The binder covered a largely helical surface on a transposase sequence from Bacteroidota, possibly a single domain of the enzyme. Aliphatic and aromatic side chains lay there among lysines and polar groups, with short loops beside the helices. The binder was a nanobody of 126 residues.

Target sequence: MIGSNTRVCIYPKDVQRITGKTYRQARLYLNKVKDNLNKEPHQLISIEEFCGYSGLQMEHVLRCIVG

Starting nanobody: DVQLVESGGGLVQAGGSLRVSCAASGRTDSVDVFGWFRQAPGKEREFVAAINAFTDVTYYADSVKGRFTISRDSAKNTVYLQMNSLKPEDTAVYYCAAGLKGTRGTVPPPEKYNYWGQGTQVTVSS

Predicted complex (target, then binder):
């Protein structure tokens, strides 16, 4: 397990940092991911779920949001 | 609704190169993944390559890795498949496909793609 205090969820600004998309594009994408995972609007998206849906590598994503 | 139109197929000698294109129109903002599939006579349709429409992460069948490159031009809503070092076994009808849902770390099987083009014939002669 990567450190007990590491973030387990991904947010629009993380997606923006990872992909270079605008905040709006990142938010809309995460809403689409949430819909496809059958989540309710208030539920969070895990880093693992985001990587699985998007195809991005977990290690790459973790480097972009750690810090 | 998404419409897909392939073009660029033709006859090419073994070892040659060819680029096929897929022009997408309609509700293209709903597409999560574009894919290329191919079907040779008497065989099942097989996966060739896919590209995630948001992240541009690419996926390839083992049989084409290092020879084929999928790419897209989002401004033109066009997906490309550059085919190099072509072999006679690459002869097939090549289909463009679009899926409205991404994958959980894998390329969606053909039944998960919502929209398909009519195909473009690629023939590789020896």
């Amino acid at each position: 397990m990567i450190g007990s205090n590491t973030r387990v969820c991904i947010y629009p600004k993380d997606v923006q940092r990872i992909t270079g998309k605008t905040y709006r594009q990142a938010r809309l994408y995460l809403n689409k991911v949430k819909d496809n995972l059958n989540k309710e609007p208030h539920q969070l998206i895990s880093i693992e779920e985001f990587c699985g849906y998007s195809g991005l590598q977990m290690e790459h994503v973790l480097r972009c949001i750690v810090g | 609704d998404v419409q897909l139109v392939e073009s660029g197929g033709g006859l090419v000698q073994a070892g040659g190169s060819l680029r096929v294109s897929c022009a997408a129109s309609g509700r293209t903002d709903s597409v999560d993944v574009f894919g290329w599939f191919r079907q040779a006579p008497g065989k099942e349709r097989e996966f060739v390559a896919a590209i995630n429409a948001f992240t541009d992460v690419t996926y390839y069948a083992d049989s084409v890795k290092g020879r084929f490159t999928i790419s897209r031009d989002s401004a033109k809503n066009t997906v490309y498949l550059q085919m190099n070092s072509l072999k006679p076994e690459d002869t097939a009808v090549y289909y463009c496909a679009a899926g409205l849902k991404g994958t959980r770390g894998t390329v969606p099987p053909p039944e998960k793609y919502n929209y398909w083009g009519q195909g473009t014939q690629v023939t590789v002669s020896s």

Positions are numbered sequentially along each chain, without an antibody numbering scheme. All structures and outcomes described here were computed from models of the interface, and none was measured. Each round was built on the reference, the best design up to that point, and compared with it.

The first round changed D to V at position 32, in CDR1, and Y to T at position 59, in CDR2. The binder's D32 had packed against the target's K32 and Y53, forming a salt bridge with the former and a hydrogen bond with the latter, while Y59 only grazed target S54 and G55. In essence, the pair pushed predicted binding downward. The variant could not be placed reliably on the target and was discarded. Valine can make neither of the aspartate's polar interactions, a plausible cause, although the threonine may have contributed.

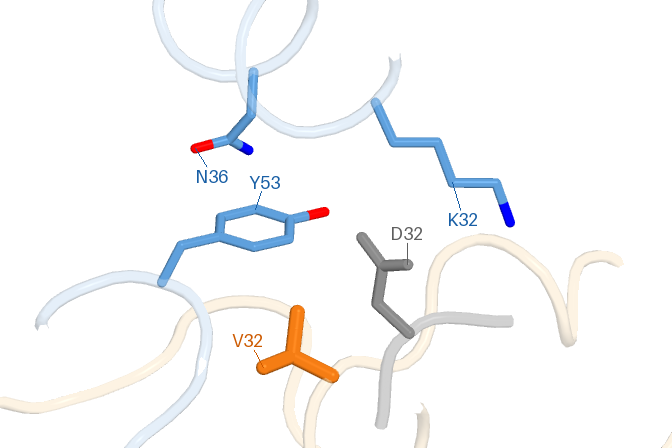
D to V at position 32 near target K32, N36 and Y53, with the old side chain gray, the new one orange and target residues blue. Each close-up shows one of several predicted models, with close polar atoms joined by dashes; the discussion ignores those that don't recur across predictions.

Round two changed G to L at position 102 and T to V at position 103, both in CDR3. The glycine's backbone had hydrogen-bonded to target Y53, and the threonine had brushed G52, Y53 and S54. Given these substitutions, affinity was expected to increase, and the variant became the reference. L102 lay against target Y29, K32, V33, N36 and Y53, with a backbone hydrogen bond to N36, whereas V103 just reached Y53. Binder N52, T55 and R104 gained contacts with target Y53 or S54, though D32 lost its hydrogen bond to Y53. The leucine probably covered nonpolar surface that glycine had left bare, but its effect was not separated from the valine's.

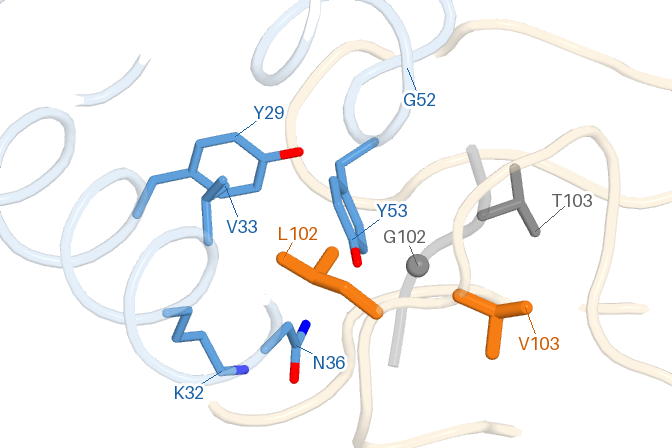
G to L at position 102 and T to V at position 103, with target Y29, K32, V33, N36, G52 and Y53.

Round three changed S to Y at position 30, in CDR1, and L to S at position 100, in CDR3. The serine's backbone had hydrogen-bonded to target K32, which the leucine touched lightly. With both substitutions, the modelled binder held the target about as firmly, and the reference stood. Y30 merely skimmed the lysine, S100 made no lasting contact, and binder D32 stopped packing against the lysine. These peripheral contacts seemed to count for little.

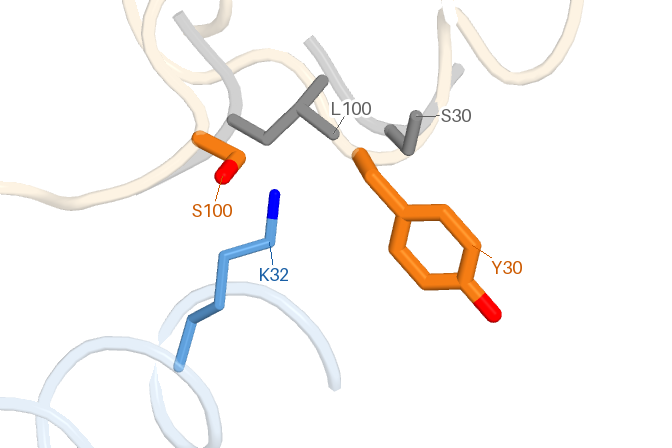
S to Y at position 30 and L to S at position 100, beside target K32.

Round four changed N to I at position 52, in CDR2, again with L to S at position 100. The asparagine had hydrogen-bonded to the backbone of target Y53 and S54, and the leucine had grazed K32. Together they moved predicted binding upward, and both entered the reference. I52 only brushed target S54, and S100 again had no steady partner. The previous round hinted that isoleucine was the more influential change, but the contacts did not explain the gain.

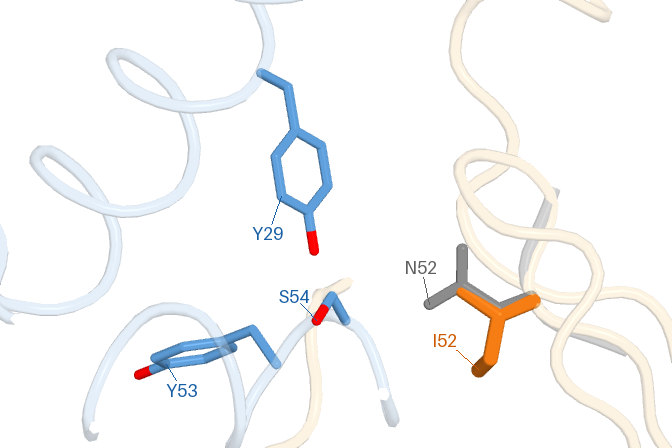
N to I at position 52, near target Y29, Y53 and S54.

Round five changed F to T at position 54, in CDR2, and G to N at position 105, in CDR3. The phenylalanine had rested on target V15, K21, Q25 and Y29, and the glycine had shared a backbone hydrogen bond with G52. In this event, expected affinity fell steeply, and the variant was dropped. No dependable binding arrangement emerged. A small polar threonine would poorly replace a ring lying among nonpolar groups, though asparagine might also have disturbed CDR3.

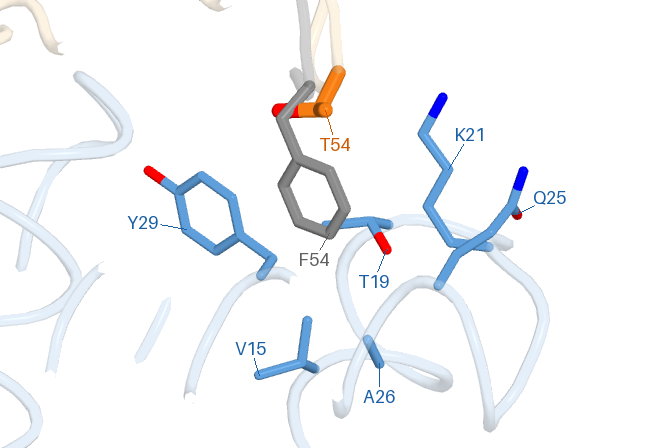
F to T at position 54, laid onto the earlier design's pose, with target V15, T19, K21, Q25 and Y29.

Round six changed T to V at position 55, in CDR2, and L to V at position 102. T55 had hydrogen-bonded to the backbone of target S54 and packed against S54 and L56, while L102 covered Y29, K32, V33, N36 and Y53. With two valines, the binder was predicted to hold the target far less firmly, and neither was kept. Its position on the target was uncertain. Valine resembles threonine in shape but lacks the hydroxyl, and it has less reach than leucine, so either loss could have been responsible.

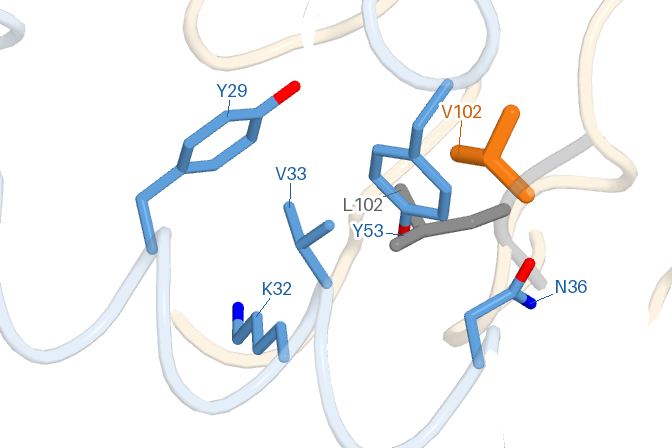
L to V at position 102, facing target Y29, K32, V33, N36 and Y53.

Round seven changed Y to Q at position 59, which lightly touched target G55, and L to M at position 102, which lay on the patch around target V33 and Y53. On balance, computed binding went nowhere, and the reference stayed. Q59 had no persistent contact, while M102 retained target Y29, K32, V33 and Y53, giving up N36. A long, flexible nonpolar chain apparently served about as well as leucine, and the tyrosine appeared dispensable.

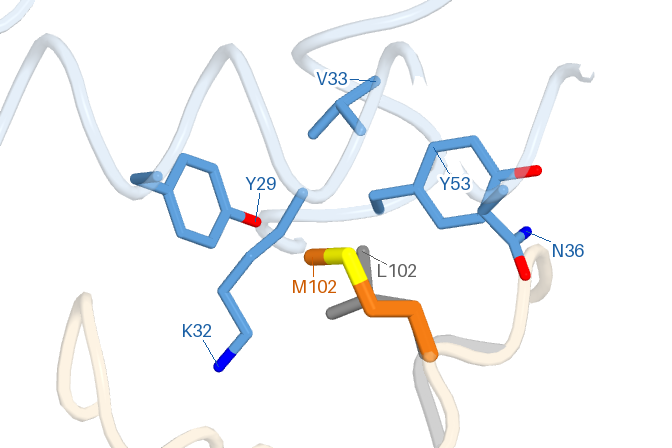
L to M at position 102, with target Y29, K32, V33, N36 and Y53.

Round eight changed F to L at position 54 and G to L at position 105. The ring had spanned target V15, K21, Q25 and Y29, and the glycine had bonded to G52 through its backbone. Under these substitutions, affinity was expected to decrease sharply, so the reference was retained. L54 reached only target T19 and Y29, L105 lost hold of G52, and binder R72 came near the similarly charged target K21. Both loops had shed contacts, and charge repulsion may have added to the cost.

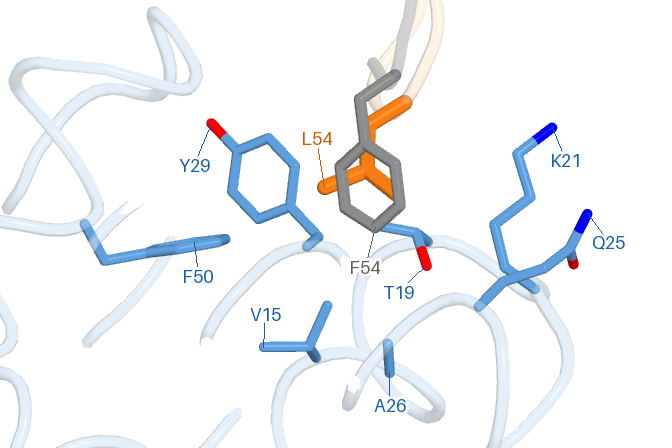
F to L at position 54, among target V15, T19, K21, Q25 and Y29.

Round nine changed D to Y at position 32 and F to V at position 54. The aspartate had formed the salt bridge to target K32, and the phenylalanine had occupied the site between V15 and Y29. So altered, the modelled binder gripped the target much more weakly and was set aside. No convincing placement was found. Removing a charge pair and shrinking a nonpolar contact at once probably left too little to orient the nanobody.

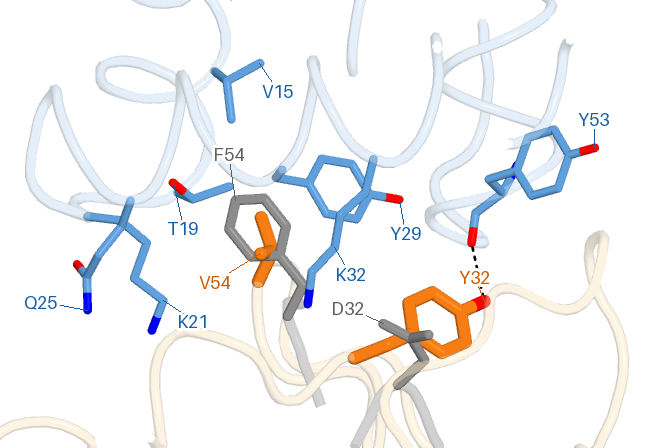
F to V at position 54 and D to Y at position 32, with target V15, K21, Y29, K32 and Y53.

Round ten changed Y to Q at position 59 and G to D at position 105. The tyrosine had skimmed target G55, and the glycine had made its backbone bond to G52. Overall, the pair left predicted binding about where it was, and neither was adopted. Q59 again found no steady partner, but D105 preserved the bond and also packed against target G52. Glycine was thus not essential, and what mattered was perhaps keeping the backbone in place.

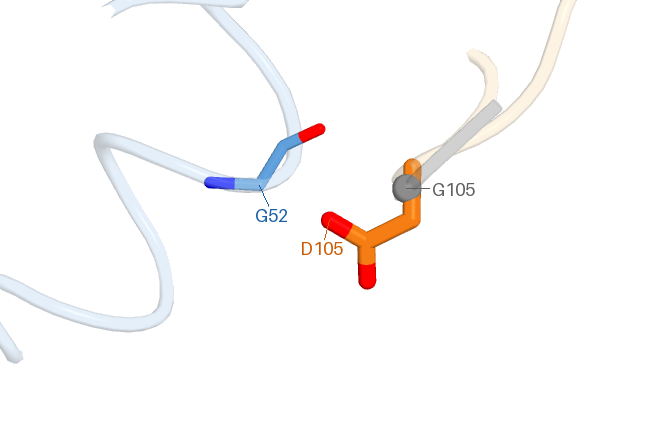
G to D at position 105, beside target G52.

Round eleven changed K to I at position 101 and P to L at position 109, both in CDR3. Neither old residue had a stable target contact in the reference. With these in place, affinity was expected to rise, and the variant became the new reference. I101 settled against target Y29, K32, V33, N36 and Y53, while L109 remained without steady contact. Binder L102 yielded target K32 and V33, and V57 left L56, but V103 now packed on G52 and Y53 and R104 hydrogen-bonded to the backbone of C51. The loop seemed to have rearranged to put isoleucine on the nonpolar patch, although replacing the proline could have helped that shift.

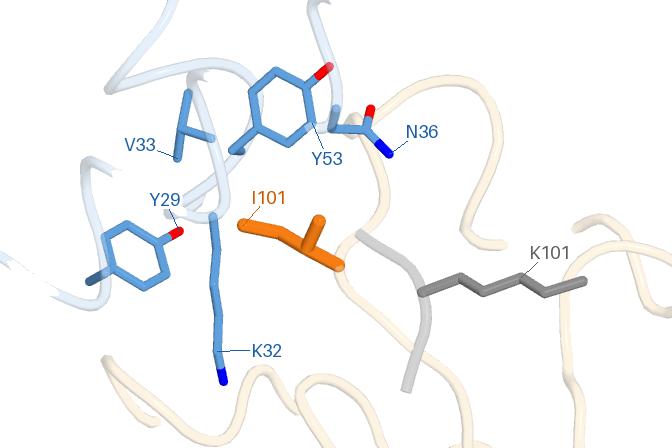
K to I at position 101, with target Y29, K32, V33, N36 and Y53.

Round twelve changed I to W at position 52 and T to Y at position 55. The isoleucine had grazed target Y53 and S54, while the threonine bonded to the S54 backbone and packed on S54 and L56. Carrying both rings, the binder was predicted to hold far less tightly, and the reference stood. The complex had no well-defined geometry. Two bulky groups may have crowded the target loop, and tyrosine's distant hydroxyl was unlikely to reproduce threonine's bond.

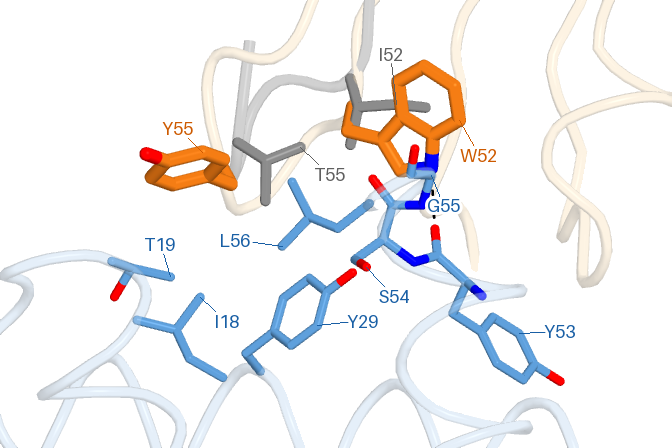
T to Y at position 55 and I to W at position 52, near target Y29, Y53, S54, G55 and L56.

Round thirteen changed D to Y at position 32 and F to W at position 54. D32 had paired with target K32, while F54 packed on V15, K21, Q25 and Y29 and bonded to K21 through its backbone. The combination drove computed binding far downward and was not kept. No trustworthy pose resulted. Tryptophan preserved aromatic character but may have been too large, a possibility confounded by the missing salt bridge.

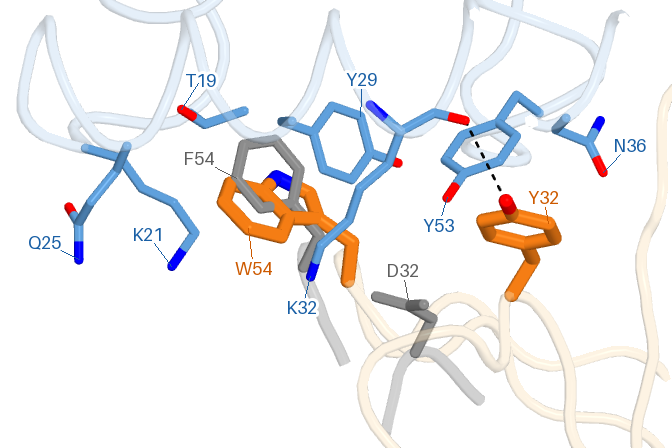
F to W at position 54 and D to Y at position 32, with target K21, Q25, Y29, K32 and Y53.

Round fourteen changed D to F at position 32 and F to E at position 54, the binder's respective partners for target K32 and for the site between V15 and Y29. In this case, expected affinity dropped greatly, leaving the reference in place. The variant could not be positioned with confidence. Glutamate might in principle pair with target K21, but moving the charge there and the ring to position 32 probably mismatched both sites.

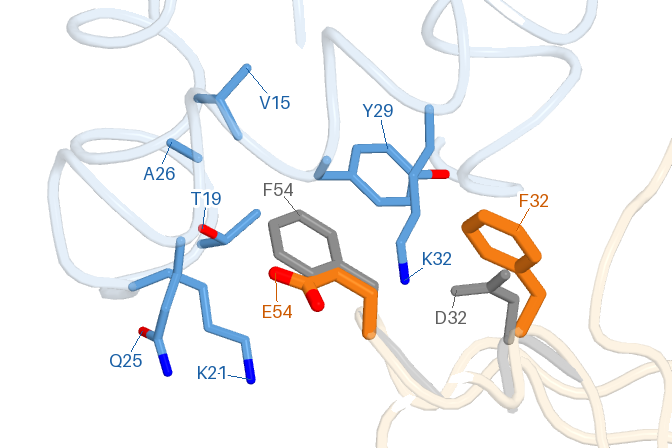
F to E at position 54 and D to F at position 32, laid onto the earlier design's pose, with target V15, K21, Q25, Y29 and K32.

Round fifteen changed F to L at position 54 and I to T at position 101. F54 had covered target V15, K21, Q25 and Y29, and I101 had covered Y29, K32, V33, N36 and Y53. With these replacements, the modelled hold was much looser, and the variant was discarded. Its binding mode was unresolved. Smaller side chains on both sides of target Y29, one of them polar, likely weakened the two main packing sites together.

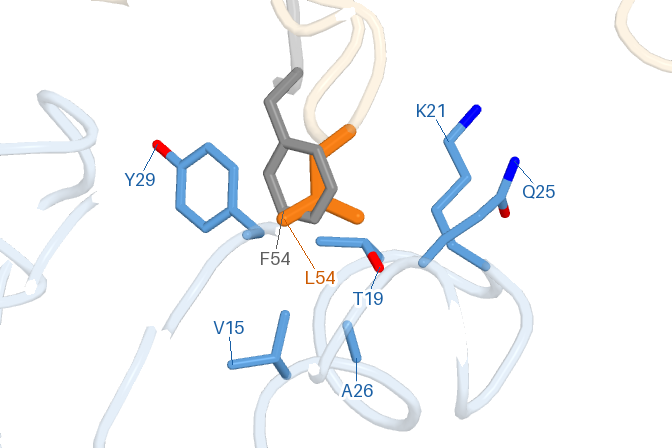
F to L at position 54, with target V15, T19, K21, Q25 and Y29.

Round sixteen changed F to V at position 54 and V to H at position 103. The phenylalanine had lain between target V15 and Y29 with a backbone bond to K21, and the valine had packed on G52 and Y53. The net effect was to lower predicted binding, and the reference was unchanged. V54 touched target T19, K21 and Y29 but missed V15 and Q25 and lacked the backbone bond. H103 kept the valine's partners, though binder R104 lost a hydrogen bond to the backbone of target G55. Incomplete filling of the phenylalanine site was a likely cause, with a contribution from histidine not excluded.

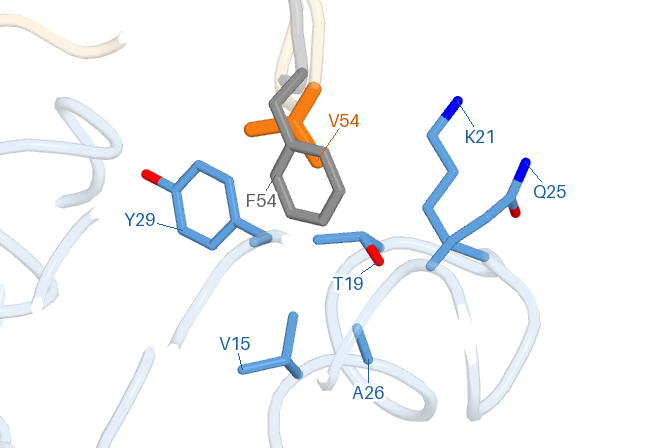
F to V at position 54, among target V15, T19, K21, Q25 and Y29.

The best design was the reference from round eleven, carrying I52, S100, I101, L102, V103 and L109. It was predicted to bind far better than the starting nanobody, with moderate confidence in the modelled interface.

Final nanobody: DVQLVESGGGLVQAGGSLRVSCAASGRTDSVDVFGWFRQAPGKEREFVAAIIAFTDVTYYADSVKGRFTISRDSAKNTVYLQMNSLKPEDTAVYYCAAGSILVRGTVPLPEKYNYWGQGTQVTVSS

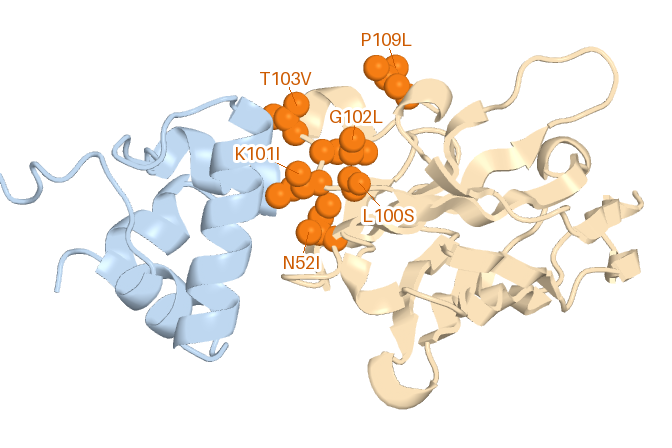
The whole final complex, with the target pale blue, the binder pale orange and side chains that differ from the start as orange spheres.

The predictions favored a binder that covered two neighboring patches with nonpolar side chains. The patch formed by target V15, K21, Q25 and Y29 suited phenylalanine at binder position 54, and every variant replacing it fared worse, though always with a second substitution present. The patch formed by target Y29, K32, V33, N36 and Y53 suited a substantial aliphatic group from CDR3: leucine or methionine at position 102 at first, and isoleucine at position 101 in the best design, with V103 alongside on target G52 and Y53.

Around that packing, the models favored aspartate at binder position 32 to pair with target K32, threonine at position 55 to bond to the target's S54 backbone, and a CDR3 path that let R104 bond to the backbone of target C51, G52 and G55. Binder positions 30, 59 and 100 appeared more permissive. The changes to avoid, as far as paired substitutions could show, were removing the charge at position 32, replacing the ring at 54, losing the small hydroxyl side chain at 55, crowding 52 and 55 with large rings, and shrinking the aliphatic groups at 101 or 102.